Mutating a nanobody against ribonuclease VapC

The target was the bacterial ribonuclease VapC: MYLVDSSVLLEGLLLQERADEVKQFLLRAPAGSLHLSDFSLHSIGLILTRAKLHDVFVQFVEDTVVRGFLRVLSLPAEALPQAVKHQLQHALDFDDAYQYALAELYGLTIVSFDADFDRTPKGRKQPYEALQQLT

The starting nanobody, numbered sequentially along its chain, was: QVQLVESGGGLVQAGGSLRLSCAASGFTSRRRVTHWYRQAPGKEREWVAAITAVRGLTHYADSVKGRFTISRDNAKNTVYLQMNSLKPEDTAVYYCNVLEIDPKKPPDDYWGQGTQVTVSA

Modelled complex:
């Protein structure tokens, strides 16, 4: 069960250097195993609309979120203090701390290009590392 | 320091073609989106096209779809706008804009000086 963050999704959506790696992981992941946070969904929307890529964002929501390819999770408001605790303990910015708290709550593996998660007990896997575990 | 240098503008007759260039240097983020904008006299600046860094996902304004092509040469760190089937209403100053995306910071954008395109009837 995976929590995929915006660093991975934007790599694919913007066709960056590692987009093929991202696509292979997303295609090979078991049905129903992929999740993203509401925070990541909102951040992707802000970034893509700022970049004048509104159609990319709408297509992403239609194909992946509305059709259930990625399931959207939110951190309950009462758990936000725990996100701040992770922020302070691991020197994470708030968005990374939110992702970490969500992954802890639901027992998810973080899939991310953000090395800041390497400072945490849970850590992260990059898409190719998660893909290797699927074999 | 960040620099954007546009070139390739000029005078062309309707139905003609031009290729604009935007040479970029000094960027630290790999995640960038390059835009072309244009501004005709007395009008608001309007968005024309976008291309993402590296592999080049492209998007276009409806007014230029099928006539303009945005592309990139990664080795030269240069983005191009090929403008075909030009019309007098394409007359404007064309600006290169680069939006630098860093998930840890507010996005920054940068503008070139502009290059004039004039399409005569």
């Amino acid at each position: 069960m995976y929590l995929v963050d915006s660093s991975v999704l934007l790599e694919g959506l913007l066709l960056q250097e590692r987009a093929d790696e991202v696509k292979q992981f997303l295609l090979r992941a078991p049905a129903g195993s992929l999740h993203l946070s509401d925070f990541s969904l909102h951040s992707i929307g802000l970034i893509l609309t700022r970049a004048k890529l509104h159609d990319v964002f709408v297509q992403f929501v239609e194909d992946t979120v509305v059709r259930g390819f990625l399931r959207v999770l939110s951190l309950p408001a009462e758990a936000l203090p725990q996100a701040v605790k992770h922020q302070l303990q691991h020197a994470l910015d708030f968005d990374d701390a939110y992702q970490y708290a969500l992954a802890e709550l639901y027992g998810l593996t973080i899939v991310s290009f953000d090395a800041d998660f390497d400072r945490t007990p849970k850590g992260r896997k990059q898409p190719y590392e998660a893909l290797q575990q699927l074999t | 320091q960040v620099q954007l240098v546009e070139s390739g503008g000029g005078l062309v007759q309707a139905g003609g073609s031009l290729r604009l260039s935007c040479a970029a240097s000094g960027f630290t983020s790999r995640r960038r989106v390059t835009h072309w904008y244009r501004q005709a006299p007395g009008k608001e600046r309007e968005w024309v096209a976008a291309i993402t860094a590296v592999r080049g996902l492209t998007h276009y304004a409806d007014s230029v779809k099928g006539r303009f092509t945005i592309s990139r040469d990664n080795a030269k760190n240069t983005v191009y706008l090929q403008m075909n089937s030009l019309k007098p209403e394409d007359t404007a100053v064309y600006y290169c804009n680069v939006l630098e995306i860093d998930p840890k910071k507010p996005p920054d954008d940068y503008w070139g000086q502009g290059t004039q395109v004039t399409v005569s009837a």

All structures and outcomes were computed rather than measured, with each effect judged by comparing predicted interfaces.

The first candidate changed the nanobody's leucine 57 to methionine, histidine 59 to methionine and isoleucine 101 to threonine. The model rated it less likely to bind than its parent, the starting design. In the parent, Leu57 rested on target Leu15, His59 on target Leu53 and Val56, and Ile101 on target Ile47. The candidate could not be placed reliably, so disruption of these hydrophobic contacts was only a possible explanation.

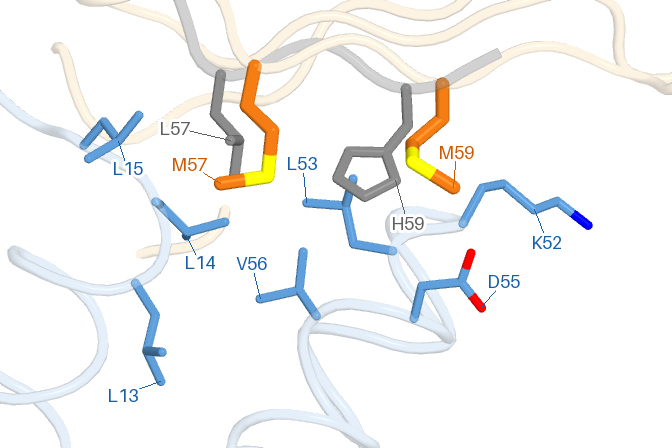
Leucine 57 to methionine and histidine 59 to methionine near target Leu15, Leu53 and Val56, with old side chains gray, new ones orange and target residues blue. Here and below, any dashes link polar atoms that lie close in one sampled model; a bond that most other predictions lack is treated as absent in the text.

Changing arginine 30 to tyrosine in CDR1 left the predicted chance of binding about the same, and the parent was kept. Both side chains only grazed target Gln16, which suggested that this position contributed little to the interface.

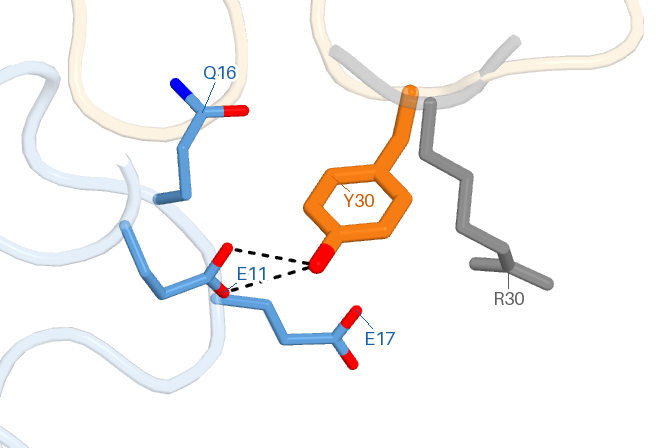
Arginine 30 to tyrosine beside target Glu11, Gln16 and Glu17.

The next candidate combined alanine 53 to proline, leucine 57 to glutamine and lysine 104 to arginine, and was less likely to bind, by the model. Proline, which has no backbone amide hydrogen, touched target Gln16 but lost alanine's backbone hydrogen bond to it. Gln57 still met target Leu15. Lys104 had formed salt bridges with target Asp93, Asp96, Asp114 and Asp116, whereas arginine kept only those with Asp114 and Asp116. Lysine's compact charged tip may have fitted this acidic cluster better, though the mutations were not separated.

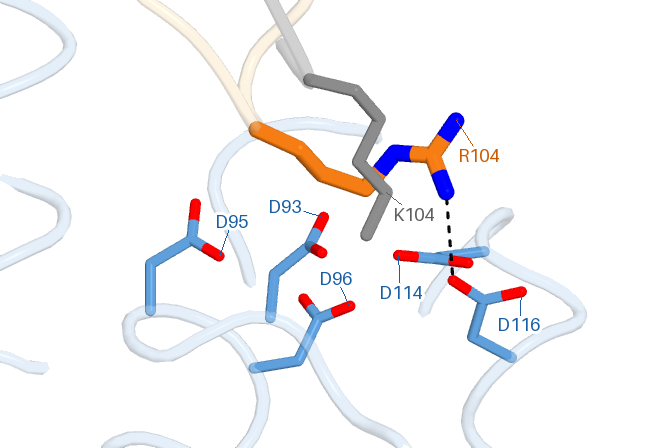
Lysine 104 to arginine among target Asp93, Asp96, Asp114 and Asp116.

With threonine 52 to isoleucine and alanine 53 to serine, the modelled likelihood of binding fell sharply. In the parent's CDR2, Thr52 hydrogen-bonded to the backbone of target Leu14, and the Ala53 backbone to target Gln16. Isoleucine lacks threonine's hydroxyl, but without a trustworthy structure the cause remained open.

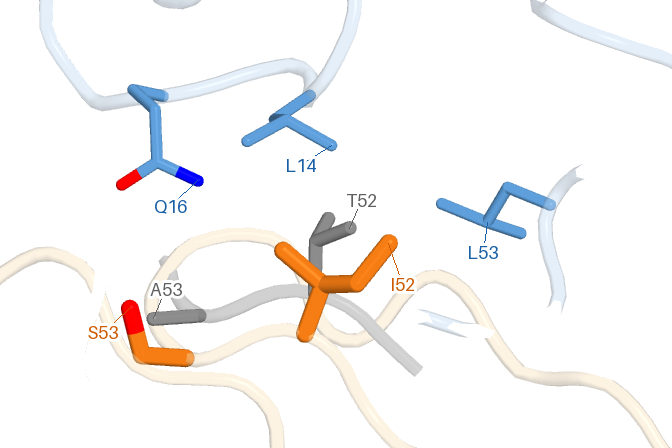
Threonine 52 to isoleucine and alanine 53 to serine near target Leu14, Gln16 and Leu53.

Arginine 31 to phenylalanine, paired with leucine 57 to tryptophan, made binding less likely in the model. The parent's Arg31 had a salt bridge with target Glu11 and a hydrogen bond to the backbone of target Ser7, while Leu57 lay against target Leu15. The aromatic rings may have been too bulky, but the predicted complex was too uncertain to tell.

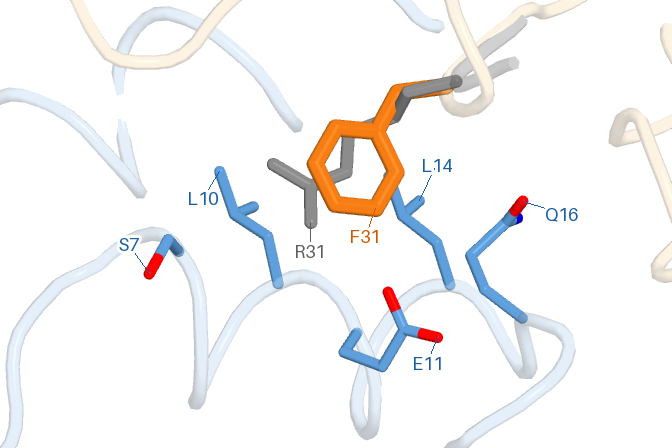
Arginine 31 to phenylalanine near target Ser7, Leu10, Glu11 and Leu14.

Histidine 59 to arginine, made alone, gave a candidate that the model found far more likely to bind. Histidine had lain against target Leu53 and Val56. Arginine kept the Leu53 contact and added a salt bridge with target Asp55, its long side chain apparently suiting a hydrophobic spot bordered by an acid. This seemed to outweigh the loss of hydrogen bonds from binder His35 and Thr52 to the target backbone. The candidate became the parent.

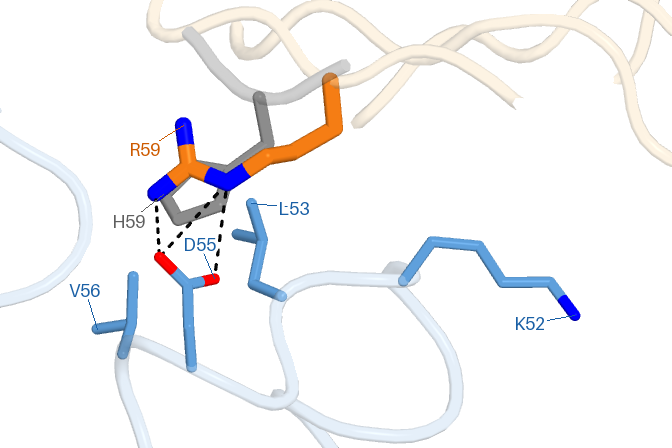
Histidine 59 to arginine beside target Leu53, Asp55 and Val56.

Next came arginine 31 to methionine with proline 107 to leucine, which raised the predicted likelihood of binding. Met31 gave up arginine's polar bonds to target Ser7 and Glu11 and settled against target Leu10 and Leu14, still touching Gln16. In CDR3, Leu107 kept proline's packing against target Ile47 and Arg50 but lost a backbone hydrogen bond to Arg50. Better hydrophobic coverage plausibly repaid the lost bonds, although neither mutation could be credited alone. Both were carried forward.

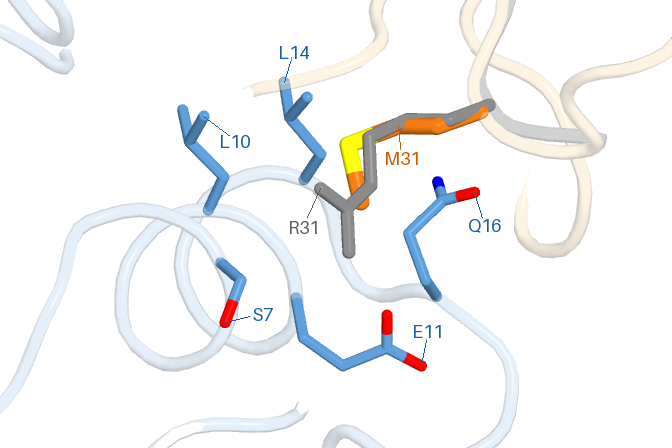
Arginine 31 to methionine near target Leu10, Glu11, Leu14 and Gln16.

A candidate carrying arginine 55 to threonine and leucine 99 to isoleucine was judged far less likely to bind than this new parent. Binder Arg55 had touched target Leu15 and paired with Asp20, and binder Leu99 had packed against target Arg50 and Ala51. Both replacements branch close to the backbone, which can alter a loop's shape, but the model gave no dependable arrangement to show what happened.

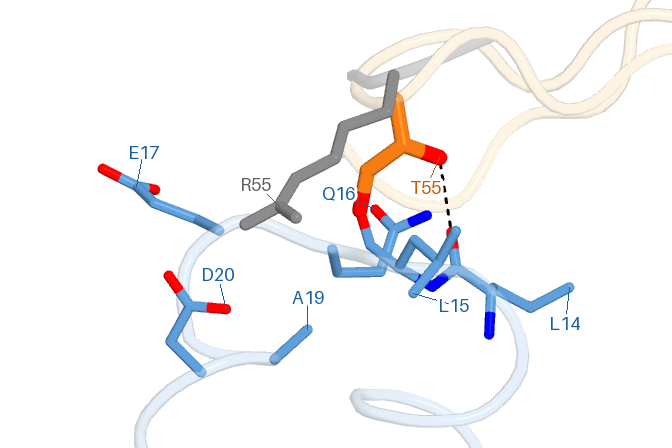
Arginine 55 to threonine near target Leu15, Glu17 and Asp20.

Methionine 31 to leucine together with lysine 104 to tyrosine made binding much less likely, by the model. Leu31 retained target Gln16 but no longer reached Leu10 or Leu14. Tyr104 hydrogen-bonded to target Ser7 and the backbone of Asp114, yet all of lysine's salt bridges were gone. A neutral ring was probably a poor partner for clustered negative charges, and the lost packing at position 31 may have added to the cost.

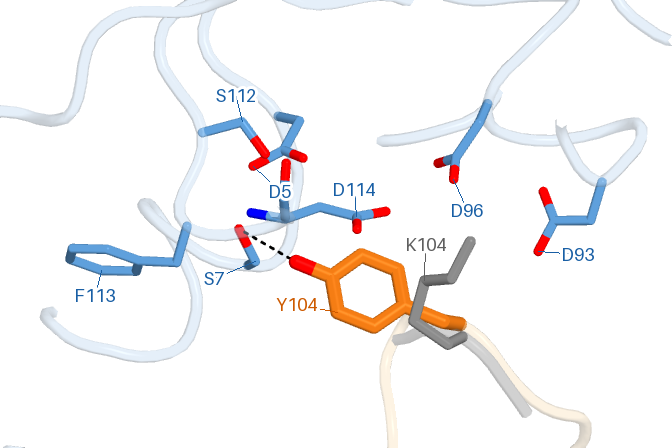
Lysine 104 to tyrosine among target Ser7, Asp93, Asp96 and Asp114.

When arginine 30 to glutamine was combined with aspartate 109 to tryptophan, the predicted chance of binding dropped steeply. Position 30 stayed at the fringe of the interface. Trp109 leaned on target Arg50 where aspartate had made a salt bridge, and binder Lys104 lost its pairing with target Asp93 and Asp96. Those lost charge pairs made the tryptophan the likelier cause.

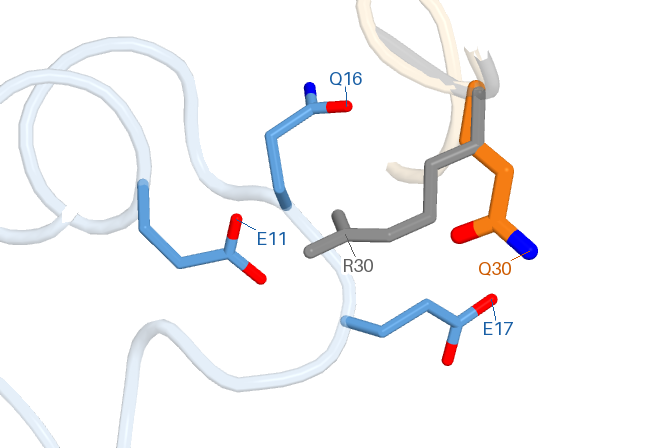
Arginine 30 to glutamine beside target Glu11, Gln16 and Glu17.

The following candidate changed histidine 35 to isoleucine and leucine 107 to tryptophan, and the model considered it less likely to bind. Trp107 added target Leu46 to the contacts with Ile47 and Arg50. Ile35 kept target Lys52 but lost histidine's hydrogen bond to the Arg50 backbone, and neither it nor binder Leu99 now packed against target Ala51. Whatever the larger ring offered, it apparently did not offset these losses.

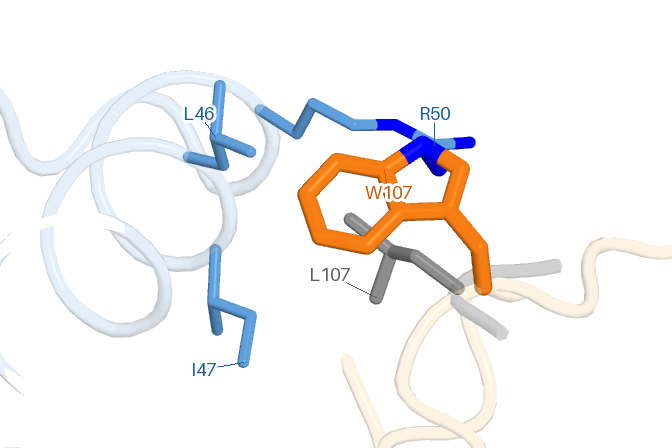
Leucine 107 to tryptophan beside target Leu46, Ile47 and Arg50.

Threonine 52 to isoleucine, this time alone, lowered the modelled likelihood of binding. In the current parent, threonine only brushed target Leu14 and Leu53, and isoleucine packed against both. However, binder Val54 lost target Gln16 and Glu17, and binder Leu99 lost target Ala51. The added bulk may have won local contact by displacing other parts of the nanobody.

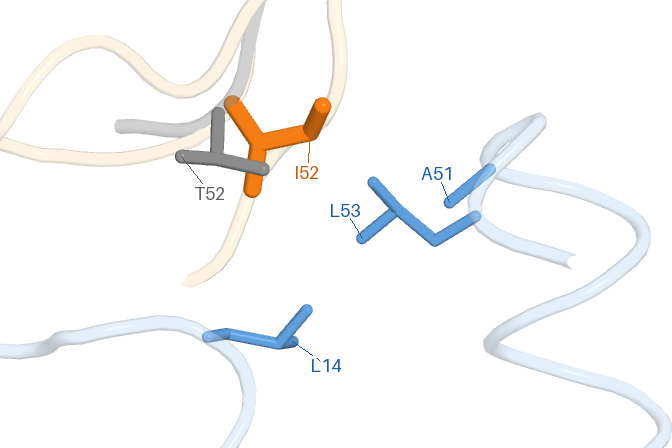
Threonine 52 to isoleucine near target Leu14, Ala51 and Leu53.

Another candidate brought together threonine 52 to valine, arginine 55 to glycine and proline 103 to threonine. It was more likely to bind, by the model, and became the parent. Val52, nonpolar but close to threonine in size, packed against target Leu14, while binder Val54 lost target Glu17 but held Gln16. Gly55 gave up the salt bridge with target Asp20 and most contact with Leu15, and Thr103 only skimmed target Ser7, where proline had packed. Valine's fit or glycine's flexibility might have helped, but the contacts, mostly losses, did not clearly explain the gain.

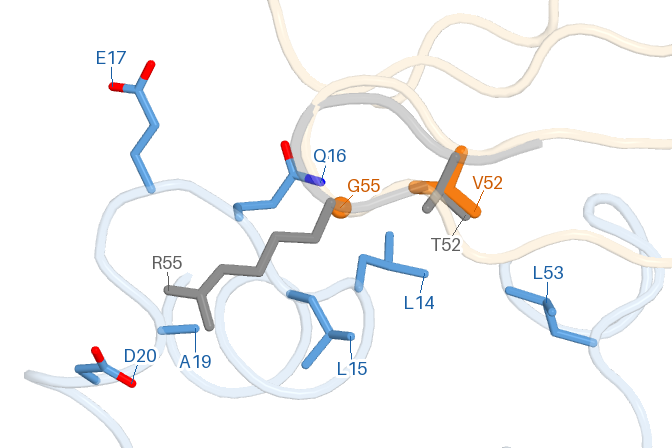
Arginine 55 to glycine and threonine 52 to valine near target Leu14, Leu15, Gln16 and Asp20.

Arginine 30 to serine with arginine 59 to histidine left the nanobody far less likely to bind in the model. Ser30 remained marginal. His59 still touched target Leu53, but the salt bridge with Asp55 disappeared, as did the hydrogen bond from binder His35 to target Arg50. Taken with the earlier single mutation at position 59, this pointed to the loss of Arg59 as the main cause.

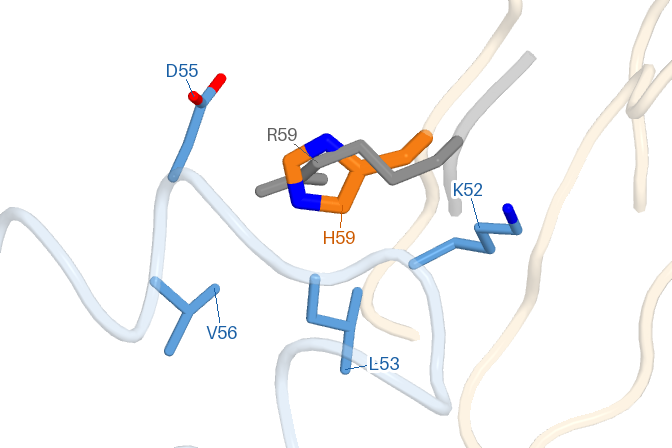
Arginine 59 to histidine beside target Leu53, Asp55 and Val56.

Valine 33 to methionine, leucine 57 to tyrosine and leucine 107 to threonine together greatly reduced the predicted chance of binding. In the parent, Val33 sat on target Ala51, Leu57 on target Leu15 and Leu53, and Leu107 on target Ile47 and Arg50. Crowding at the first two sites or added polarity at the third could have been responsible, but the model did not settle on a binding arrangement.

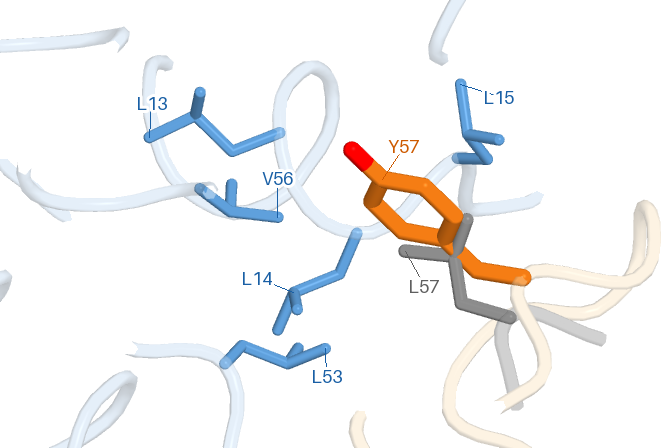
Leucine 57 to tyrosine near target Leu14, Leu15 and Leu53.

Leucine 57 to methionine with threonine 103 to valine was about as likely to bind as the parent, by the model, and was not adopted. Met57 kept target Leu15 and exchanged Leu53 for Leu14, while Val103 made closer contact with target Ser7. These looked like trades of roughly equal value.

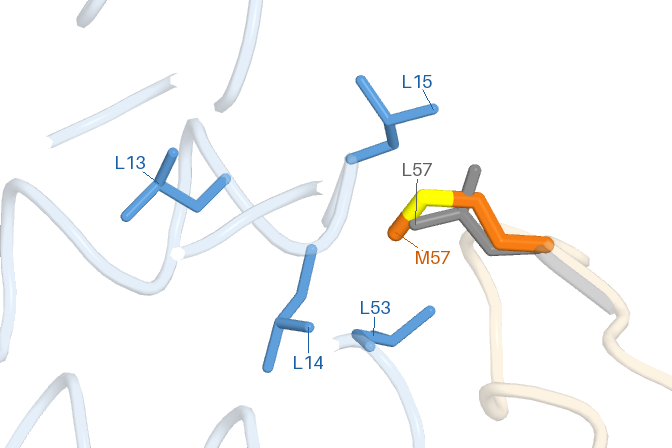
Leucine 57 to methionine near target Leu13, Leu14, Leu15 and Leu53.

The best design overall carried arginine 31 to methionine, threonine 52 to valine, arginine 55 to glycine, histidine 59 to arginine, proline 103 to threonine and proline 107 to leucine. The model was confident of its interface and found it far more likely to bind than the starting nanobody.

Its sequence was: QVQLVESGGGLVQAGGSLRLSCAASGFTSRMRVTHWYRQAPGKEREWVAAIVAVGGLTRYADSVKGRFTISRDNAKNTVYLQMNSLKPEDTAVYYCNVLEIDTKKPLDDYWGQGTQVTVSA

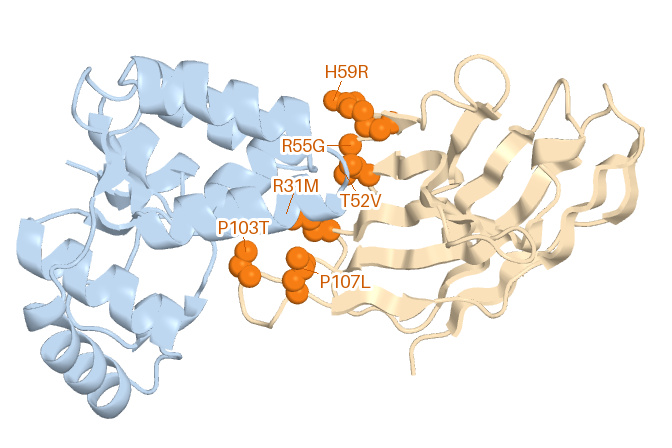
The whole final complex, with the target pale blue, the binder pale orange and side chains that differ from the start as orange spheres.

Against this target, the predictions favored well-placed charges. The clearest evidence was for arginine at binder position 59, lying on target Leu53 and pairing with Asp55. The favored designs also kept Lys104 in the target's cluster of Asp93, Asp96, Asp114 and Asp116, and Asp109 opposite target Arg50, although those positions were only changed alongside others.

Around these charges, the predictions favored nonpolar side chains of modest size: Met31 on target Leu10 and Leu14, Val52 on target Leu14, and leucine or methionine at position 57 on target Leu15. Binder Val33, Leu99, Ile101 and Leu107 covered the target helix bearing Ile47, Arg50 and Ala51, while binder His35 and the Ala53 backbone supplied hydrogen bonds. Positions 30 and 103 appeared more tolerant, and Arg55 was dispensable in at least one combination. The predictions argued against isoleucine at 52 and against giving up the charge pairs at 59, 104 or 109. More tentatively, since these came only in combinations, they also argued against large aromatic rings at 31, 57 or 107.